The target is a DUF6388 family protein from Pantoea eucalypti.

Target sequence: MTKKELNYIELGIEEFKKHHPSLVEGLASRAKNEADSLGLGVQEYHEHLILNAYTDKLSKEGIQNILEYHVTKYEKNPVRAREVITEYHKGQADALGMSWEEYKILNRF

Starting minibinder: MKYFEYMLKVMKEKGESPELIKLFKRVVEKDPNLSPKAIFIIFYQLKNIYKNIEKKKKKEKKK

A model of the two together, with the target as the first chain:
Amino acid sequence: MTKKELNYIELGIEEFKKHHPSLVEGLASRAKNEADSLGLGVQEYHEHLILNAYTDKLSKEGIQNILEYHVTKYEKNPVRAREVITEYHKGQADALGMSWEEYKILNRF
Amino acid sequence: MKYFEYMLKVMKEKGESPELIKLFKRVVEKDPNLSPKAIFIIFYQLKNIYKNIEKKKKKEKKK
Repeated sequence: MTKKELNYIELGIEEFKKHHPSLVEGLASRAKNEADSLGLGVQEYHEHLILNAYTDKLSKEGIQNILEYHVTKYEKNPVRAREVITEYHKGQADALGMSWEEYKILNRF
Repeated sequence: MKYFEYMLKVMKEKGESPELIKLFKRVVEKDPNLSPKAIFIIFYQLKNIYKNIEKKKKKEKKK
């Protein structure tokens, strides 16, 4: 995953945090209490808990490909959006050891 | 790397497929500078793709 790809997802995470301040605060308290026993930094575990909550919400809304969702939402140039999404999927195909053609069929790309 | 090890431990405890765990390790180990956020997103997306692979396998057996 590139920094460019992560930046799109970060915009969605920050929007989620703004809309759910009580949840973010409650998870901060939980992270303070639990992080040491897990061998994690407090901020690190807090971010993990926020990510769990956000991706769970996206899953319940039927969003399966979070990169495609975020690029479509935040990139206003449709040609650039397609390029970013295509580059991501090609990287995923390589990581999975799949041909690009097999990957496209599996993911309806 | 503490977060990466935590995620691996969680995946093993949850009974995630050894194939998915191996794929996750391969992808994350290629980039030693990944943030915890990036590591989580990689895990989440690979798990979703792996589920689609398993669904296709089941459909082929029914045919």

All structures and binding effects described here come from computation, not measurement.

## Mutant 1

The binder mutations Arg26→Asn, Phe40→Asp and Asn48→His together have a large negative predicted effect. On helix 3, Phe40 lies against target His48, Leu51, Asn52 and Thr55. Aspartate hydrogen-bonds to His48 but reaches neither Asn52 nor Thr55, and a charge beside Leu51 is probably costly. Asn26 loses arginine's bond to the target Ala95 backbone, while binder His48 preserves the bond to target Gln64. The starting design remains the parent, the best design so far, on which each mutant is built.

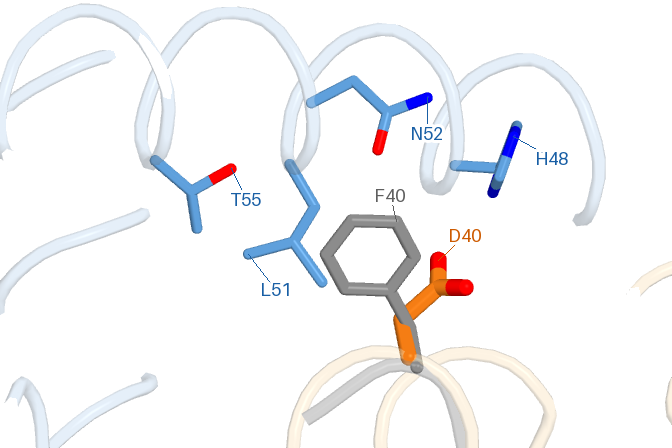
Phe40→Asp beside target His48, Leu51, Asn52 and Thr55, with the old side chain gray, the new one orange and target residues blue. Throughout, dashed lines are the polar contacts of just the one model drawn; the text follows the consensus of the predictions, so the two can differ.

## Mutant 2

With Tyr3→Trp and Gln45→Ile, the binder is predicted to bind more weakly. On helix 1, tryptophan adds contact with target Leu40 and Tyr45 but swaps a hydrogen bond to target His48 for one to Glu44. Ile45 still meets target Ile66 and Tyr88, without glutamine's bond to the latter. Either lost bond could matter, and both mutations are dropped.

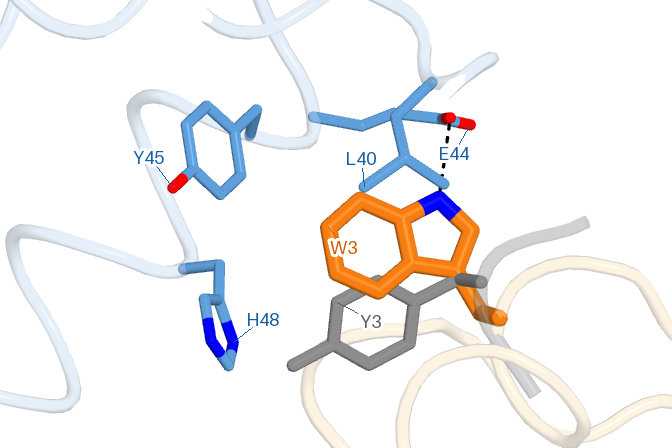
Tyr3→Trp with target Leu40, Glu44, Tyr45 and His48.

## Mutant 3

Leu34→Asn, Tyr44→His and Ile49→Leu leave predicted binding about the same. His44 stays against target Thr55 and Ile66 but loses tyrosine's bond to the Thr55 backbone, while Leu49 settles against target Leu106 and Asn107. These changes may cancel, or both be minor. Loop position 34 hardly meets the target. The parent stays.

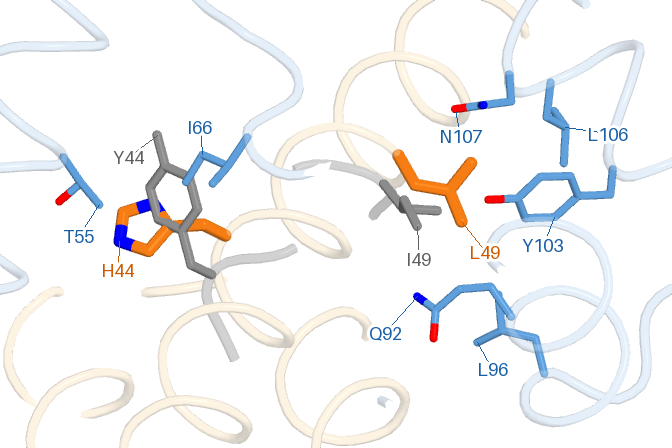
Tyr44→His and Ile49→Leu near target Thr55, Ile66, Leu106 and Asn107.

## Mutant 4

Lys2→Leu and Tyr6→Pro give a binder predicted to bind far more weakly. No reliable bound arrangement emerges, so the new contacts are unknown. The parent's Lys2 only grazes the target, whereas Tyr6 covers target Leu38, Leu40 and His48. Proline is the likelier cause, since it removes that ring and tends to break helices.

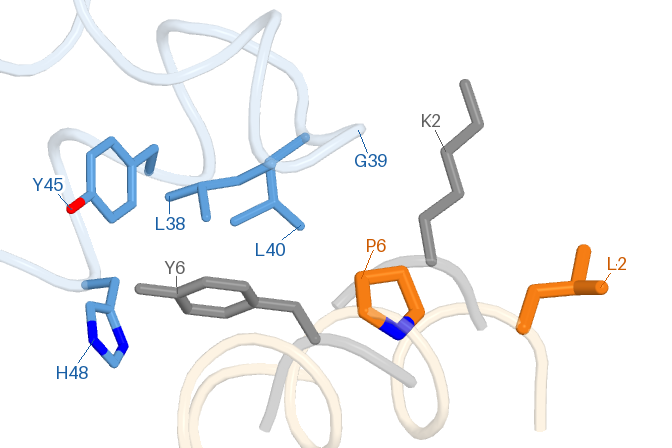
Tyr6→Pro and Lys2→Leu near target Leu38, Gly39, Leu40 and His48.

## Mutant 5

For Lys2→Arg with Phe40→Met, the predicted effect is strongly negative. Arg2 is as peripheral as lysine was. Met40 retains target His48, Leu51 and Asn52 but misses Thr55, suggesting that a flexible hydrophobic chain substitutes poorly for a flat ring. Binder Lys37 also loses its salt bridge to target Glu47.

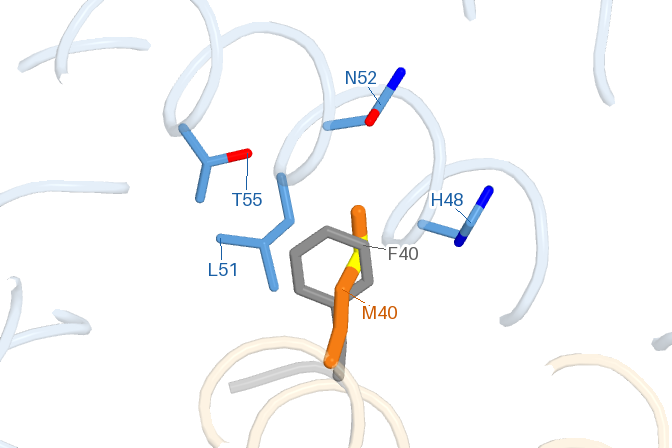
Phe40→Met with target His48, Leu51, Asn52 and Thr55.

## Mutant 6

Arg26→Lys and Ile53→Val are predicted to be roughly neutral, and are not kept. On helix 2, lysine gives up the hydrogen bond to the target Ala95 backbone. The shorter Val53 holds target Met98 but releases Leu106. Neither lost contact appears essential.

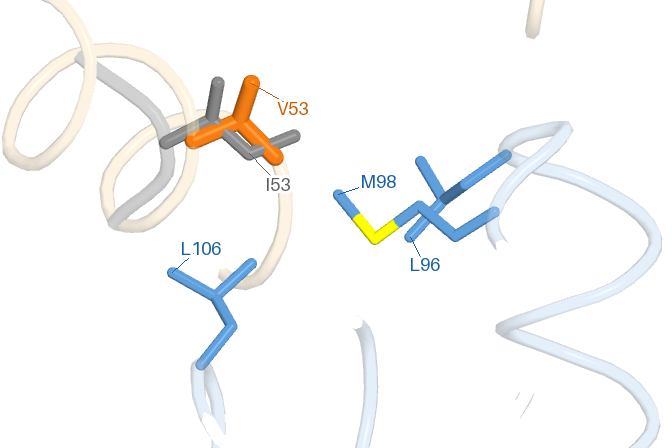
Ile53→Val near target Leu96, Met98 and Leu106.

## Mutant 7

Pairing Leu34→Arg with Pro36→Glu makes little predicted difference, so the parent stands. Arg34, like leucine, only brushes target Met1. Proline rested on target Glu44; glutamate also reaches Glu47 and bonds to the target His48 backbone. Repulsion from those acidic neighbours may offset the added contact.

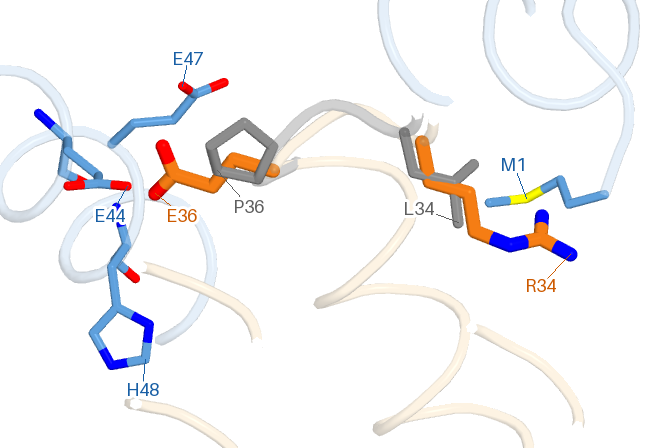
Pro36→Glu and Leu34→Arg with target Met1, Glu44, Glu47 and His48.

## Mutant 8

Lys2→Asn, Tyr6→Arg and Ile42→Leu produce a large negative predicted effect. Again, the complex cannot be modelled with confidence. Placing a charge where Tyr6 met target Leu38 and Leu40 is a plausible cause, though the other mutations cannot be excluded.

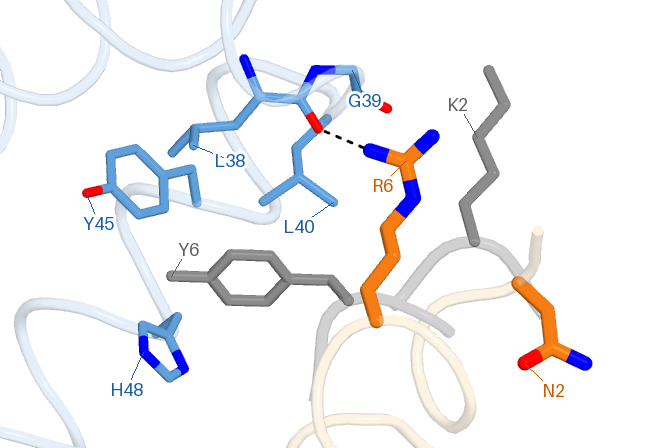
Tyr6→Arg and Lys2→Asn near target Leu38, Gly39, Leu40 and His48.

## Mutant 9

With Asn48→Ser and Ile49→Val, predicted binding is essentially unchanged, as is the parent. Serine preserves asparagine's bond to the target Gln64 backbone. Valine, like isoleucine, only skims target Gln92, Leu96, Tyr103 and Asn107, so little is gained or lost.

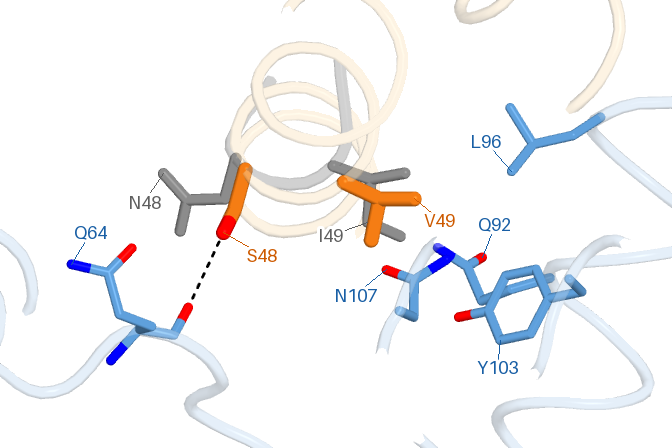
Ile49→Val and Asn48→Ser near target Gln64, Gln92, Leu96, Tyr103 and Asn107.

## Mutant 10

The combination Leu23→His, Phe40→Leu and Gln45→Ala is predicted to bind more weakly. His23 adds target Ala95 to its contact with Leu96, but binder Leu40 falls short of target Asn52 and Thr55. Ala45 loses the packing on target Ile66 and the bond to Tyr88. The smaller side chains probably leave gaps along helix 3.

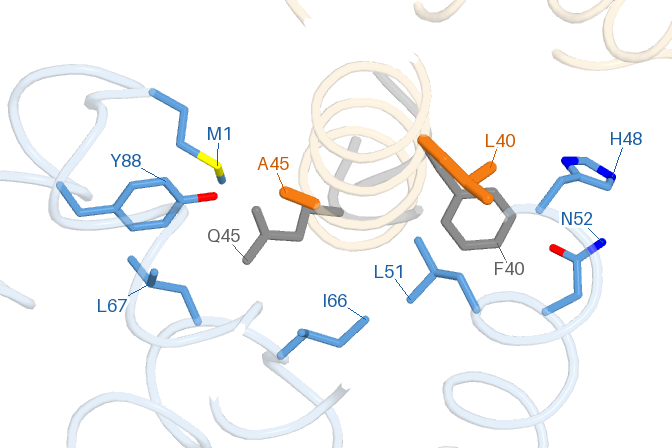
Phe40→Leu and Gln45→Ala near target His48, Leu51, Asn52, Ile66 and Tyr88.

## Mutant 11

Pro36→Tyr, Phe40→Thr and Asn48→Gln have a strongly negative predicted effect. Of the target residues that phenylalanine covered, Thr40 retains only Leu51, which fits the earlier losses at this position. Tyr36 adds contact with target Glu47, while Gln48 touches target Gln64 without bonding to its backbone.

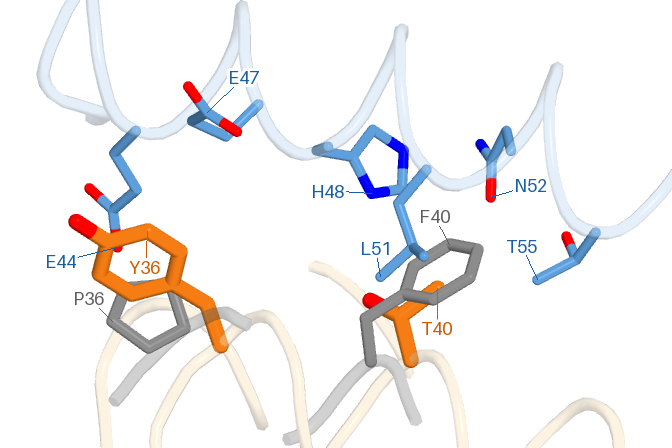
Phe40→Thr and Pro36→Tyr with target Glu44, Glu47, His48, Leu51, Asn52 and Thr55.

## Mutant 12

Phe40→Tyr and Ile49→Phe give a binder predicted to bind more tightly. Tyrosine preserves phenylalanine's packing and adds hydrogen bonds to target Asn52 and Thr55, as suits a site that is partly greasy and partly polar. Phe49 rests on target Leu96, Met98, Tyr103 and Asn107, a patch isoleucine hardly reached. Either or both may explain the gain, and both enter the new parent.

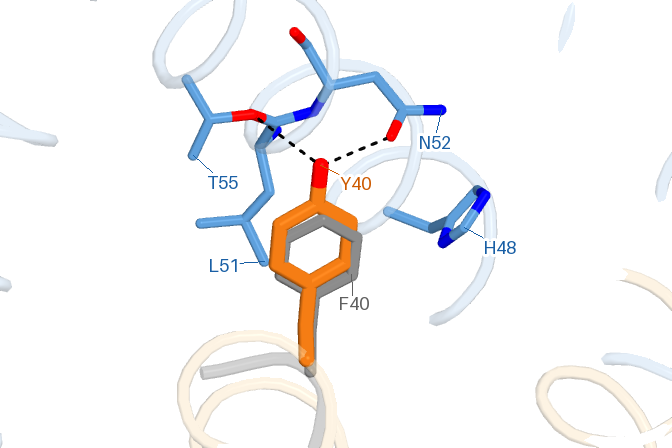
Phe40→Tyr with target His48, Leu51, Asn52 and Thr55.

## Mutant 13

Tyr6→Phe, Lys30→Ala and Pro36→Gln have no clear predicted effect and are set aside. Phe6 keeps target Leu38, Leu40 and His48 and adds Tyr45, suggesting that the ring matters more than the hydroxyl. Ala30 gives up only faint contact, and Gln36 bonds to the target Glu44 backbone.

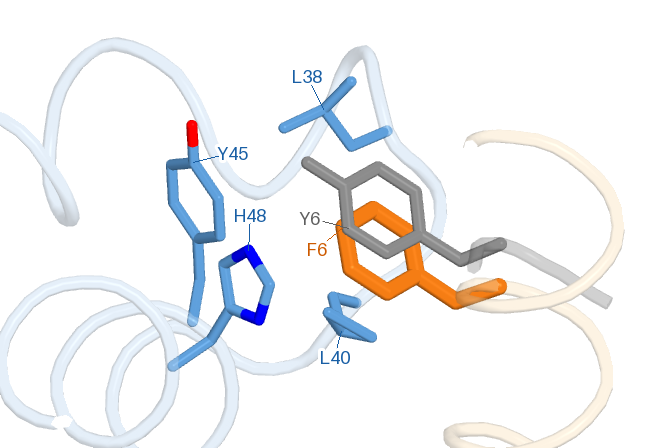
Tyr6→Phe with target Leu38, Leu40, Tyr45 and His48.

## Mutant 14

Carrying Tyr6→Val and Asp31→Phe, the binder is predicted to bind much more weakly. It shifts on the target: Val6 leaves target Leu38 and His48, touching Leu40, Glu44 and Tyr45. Phe31, at a loop position previously without steady contact, meets target Met1 and Gly91. Either the missing ring or the added one could drive the shift.

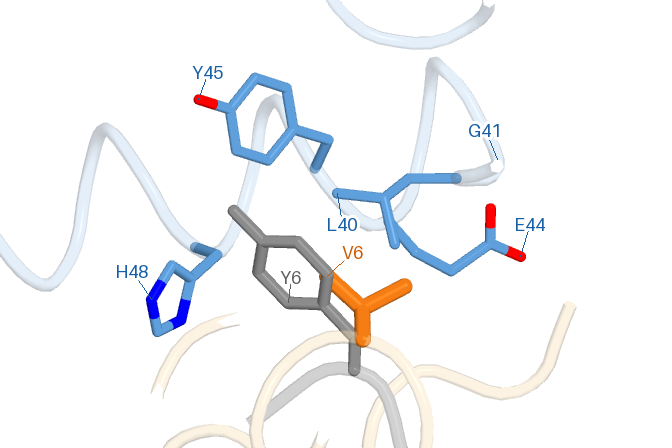
Tyr6→Val near target Leu40, Glu44, Tyr45 and His48, with the old binder laid onto the new pose.

## Mutant 15

Predicted binding holds about level with Pro36→Gln and Ile41→Val, so neither is adopted. Gln36 again bonds to the target Glu44 backbone. Val41 keeps target Met1 and Ile9 but loses Ile66, and binder Lys37 loses its salt bridge to target Glu10. These losses seem tolerable, or are offset.

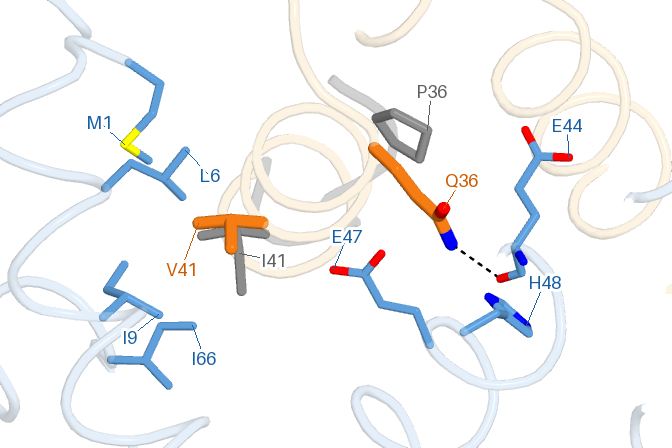
Ile41→Val and Pro36→Gln near target Met1, Ile9, Glu44, Glu47 and Ile66.

## Mutant 16

For Lys30→Tyr, Tyr40→Trp and Ile42→Phe, the predicted effect is large and negative. Trp40 loses tyrosine's hydrogen bonds to target Asn52 and Thr55, and no longer packs against Thr55, so shape probably matters more here than bulk. Tyr30 gains a hold on target Ala95, and Phe42 stays on target Met1.

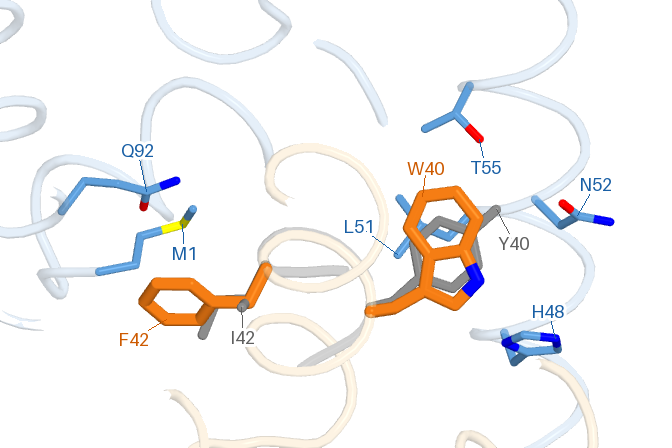
Tyr40→Trp and Ile42→Phe near target Met1, His48, Leu51, Asn52 and Thr55.

## Mutant 17

The predicted effect of Lys2→Thr, Ile42→Thr and Tyr44→Gln is positive. The mutated residues' own contacts do not explain this: the threonines only graze the target, and Gln44 stays on target Thr55 and Ile66 without tyrosine's backbone bond. Indirect gains may contribute, as binder Met1 pairs backbones with target Gly39 and binder Gln45 bonds to the target Leu67 backbone. All three mutations are kept.

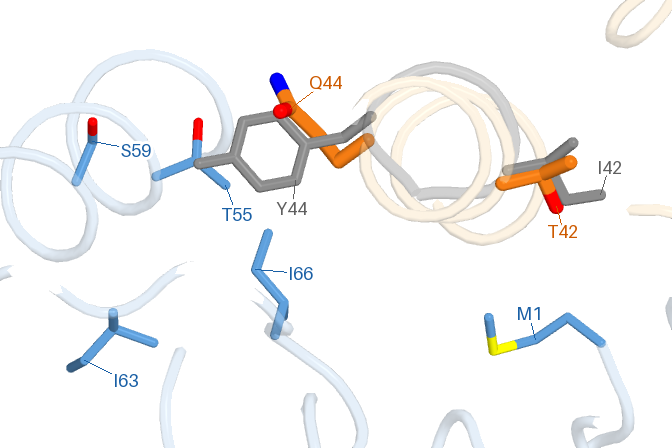
Tyr44→Gln and Ile42→Thr near target Met1, Thr55 and Ile66.

## What the predictions favor

Mutant 17 is the best design overall, with a confidently modelled interface and tighter predicted binding than the start. It carries Lys2→Thr, Phe40→Tyr, Ile42→Thr, Tyr44→Gln and Ile49→Phe.

Final sequence: MTYFEYMLKVMKEKGESPELIKLFKRVVEKDPNLSPKAIYITFQQLKNFYKNIEKKKKKEKKK

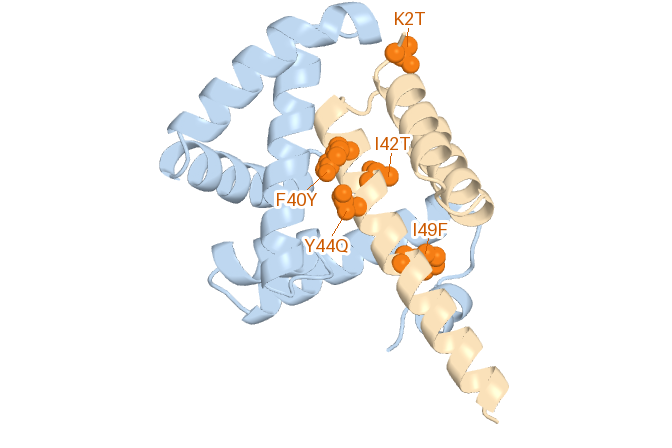
The final complex, with the target pale blue, the binder pale orange and side chains that differ from the start as orange spheres.

The predictions favor aromatic anchors on the binder, although no mutation was tested alone. Position 40 suits tyrosine, or else phenylalanine, spanning target His48, Leu51, Asn52 and Thr55. Position 6 suits either ring against target Leu38, Leu40 and His48. Phenylalanine at 49 covers the patch around target Leu96, Met98 and Tyr103.

Around these, the favored design retains Tyr3 bonding to target His48, Lys37 pairing with target Glu10, a hydrophobic residue at 41 against target Met1 and Ile9, and Gln45 bonding near target Asn65, Ile66 and Leu67. Binder positions 26, 34, 36, 44, 48 and 53 appear more forgiving.

The substitutions to avoid are those found in mutants with weaker predicted binding: aspartate, methionine, leucine, threonine or tryptophan at 40, all of which lose target Thr55; proline, arginine or valine at 6; and, more tentatively, tryptophan at 3 or nonpolar residues at 45.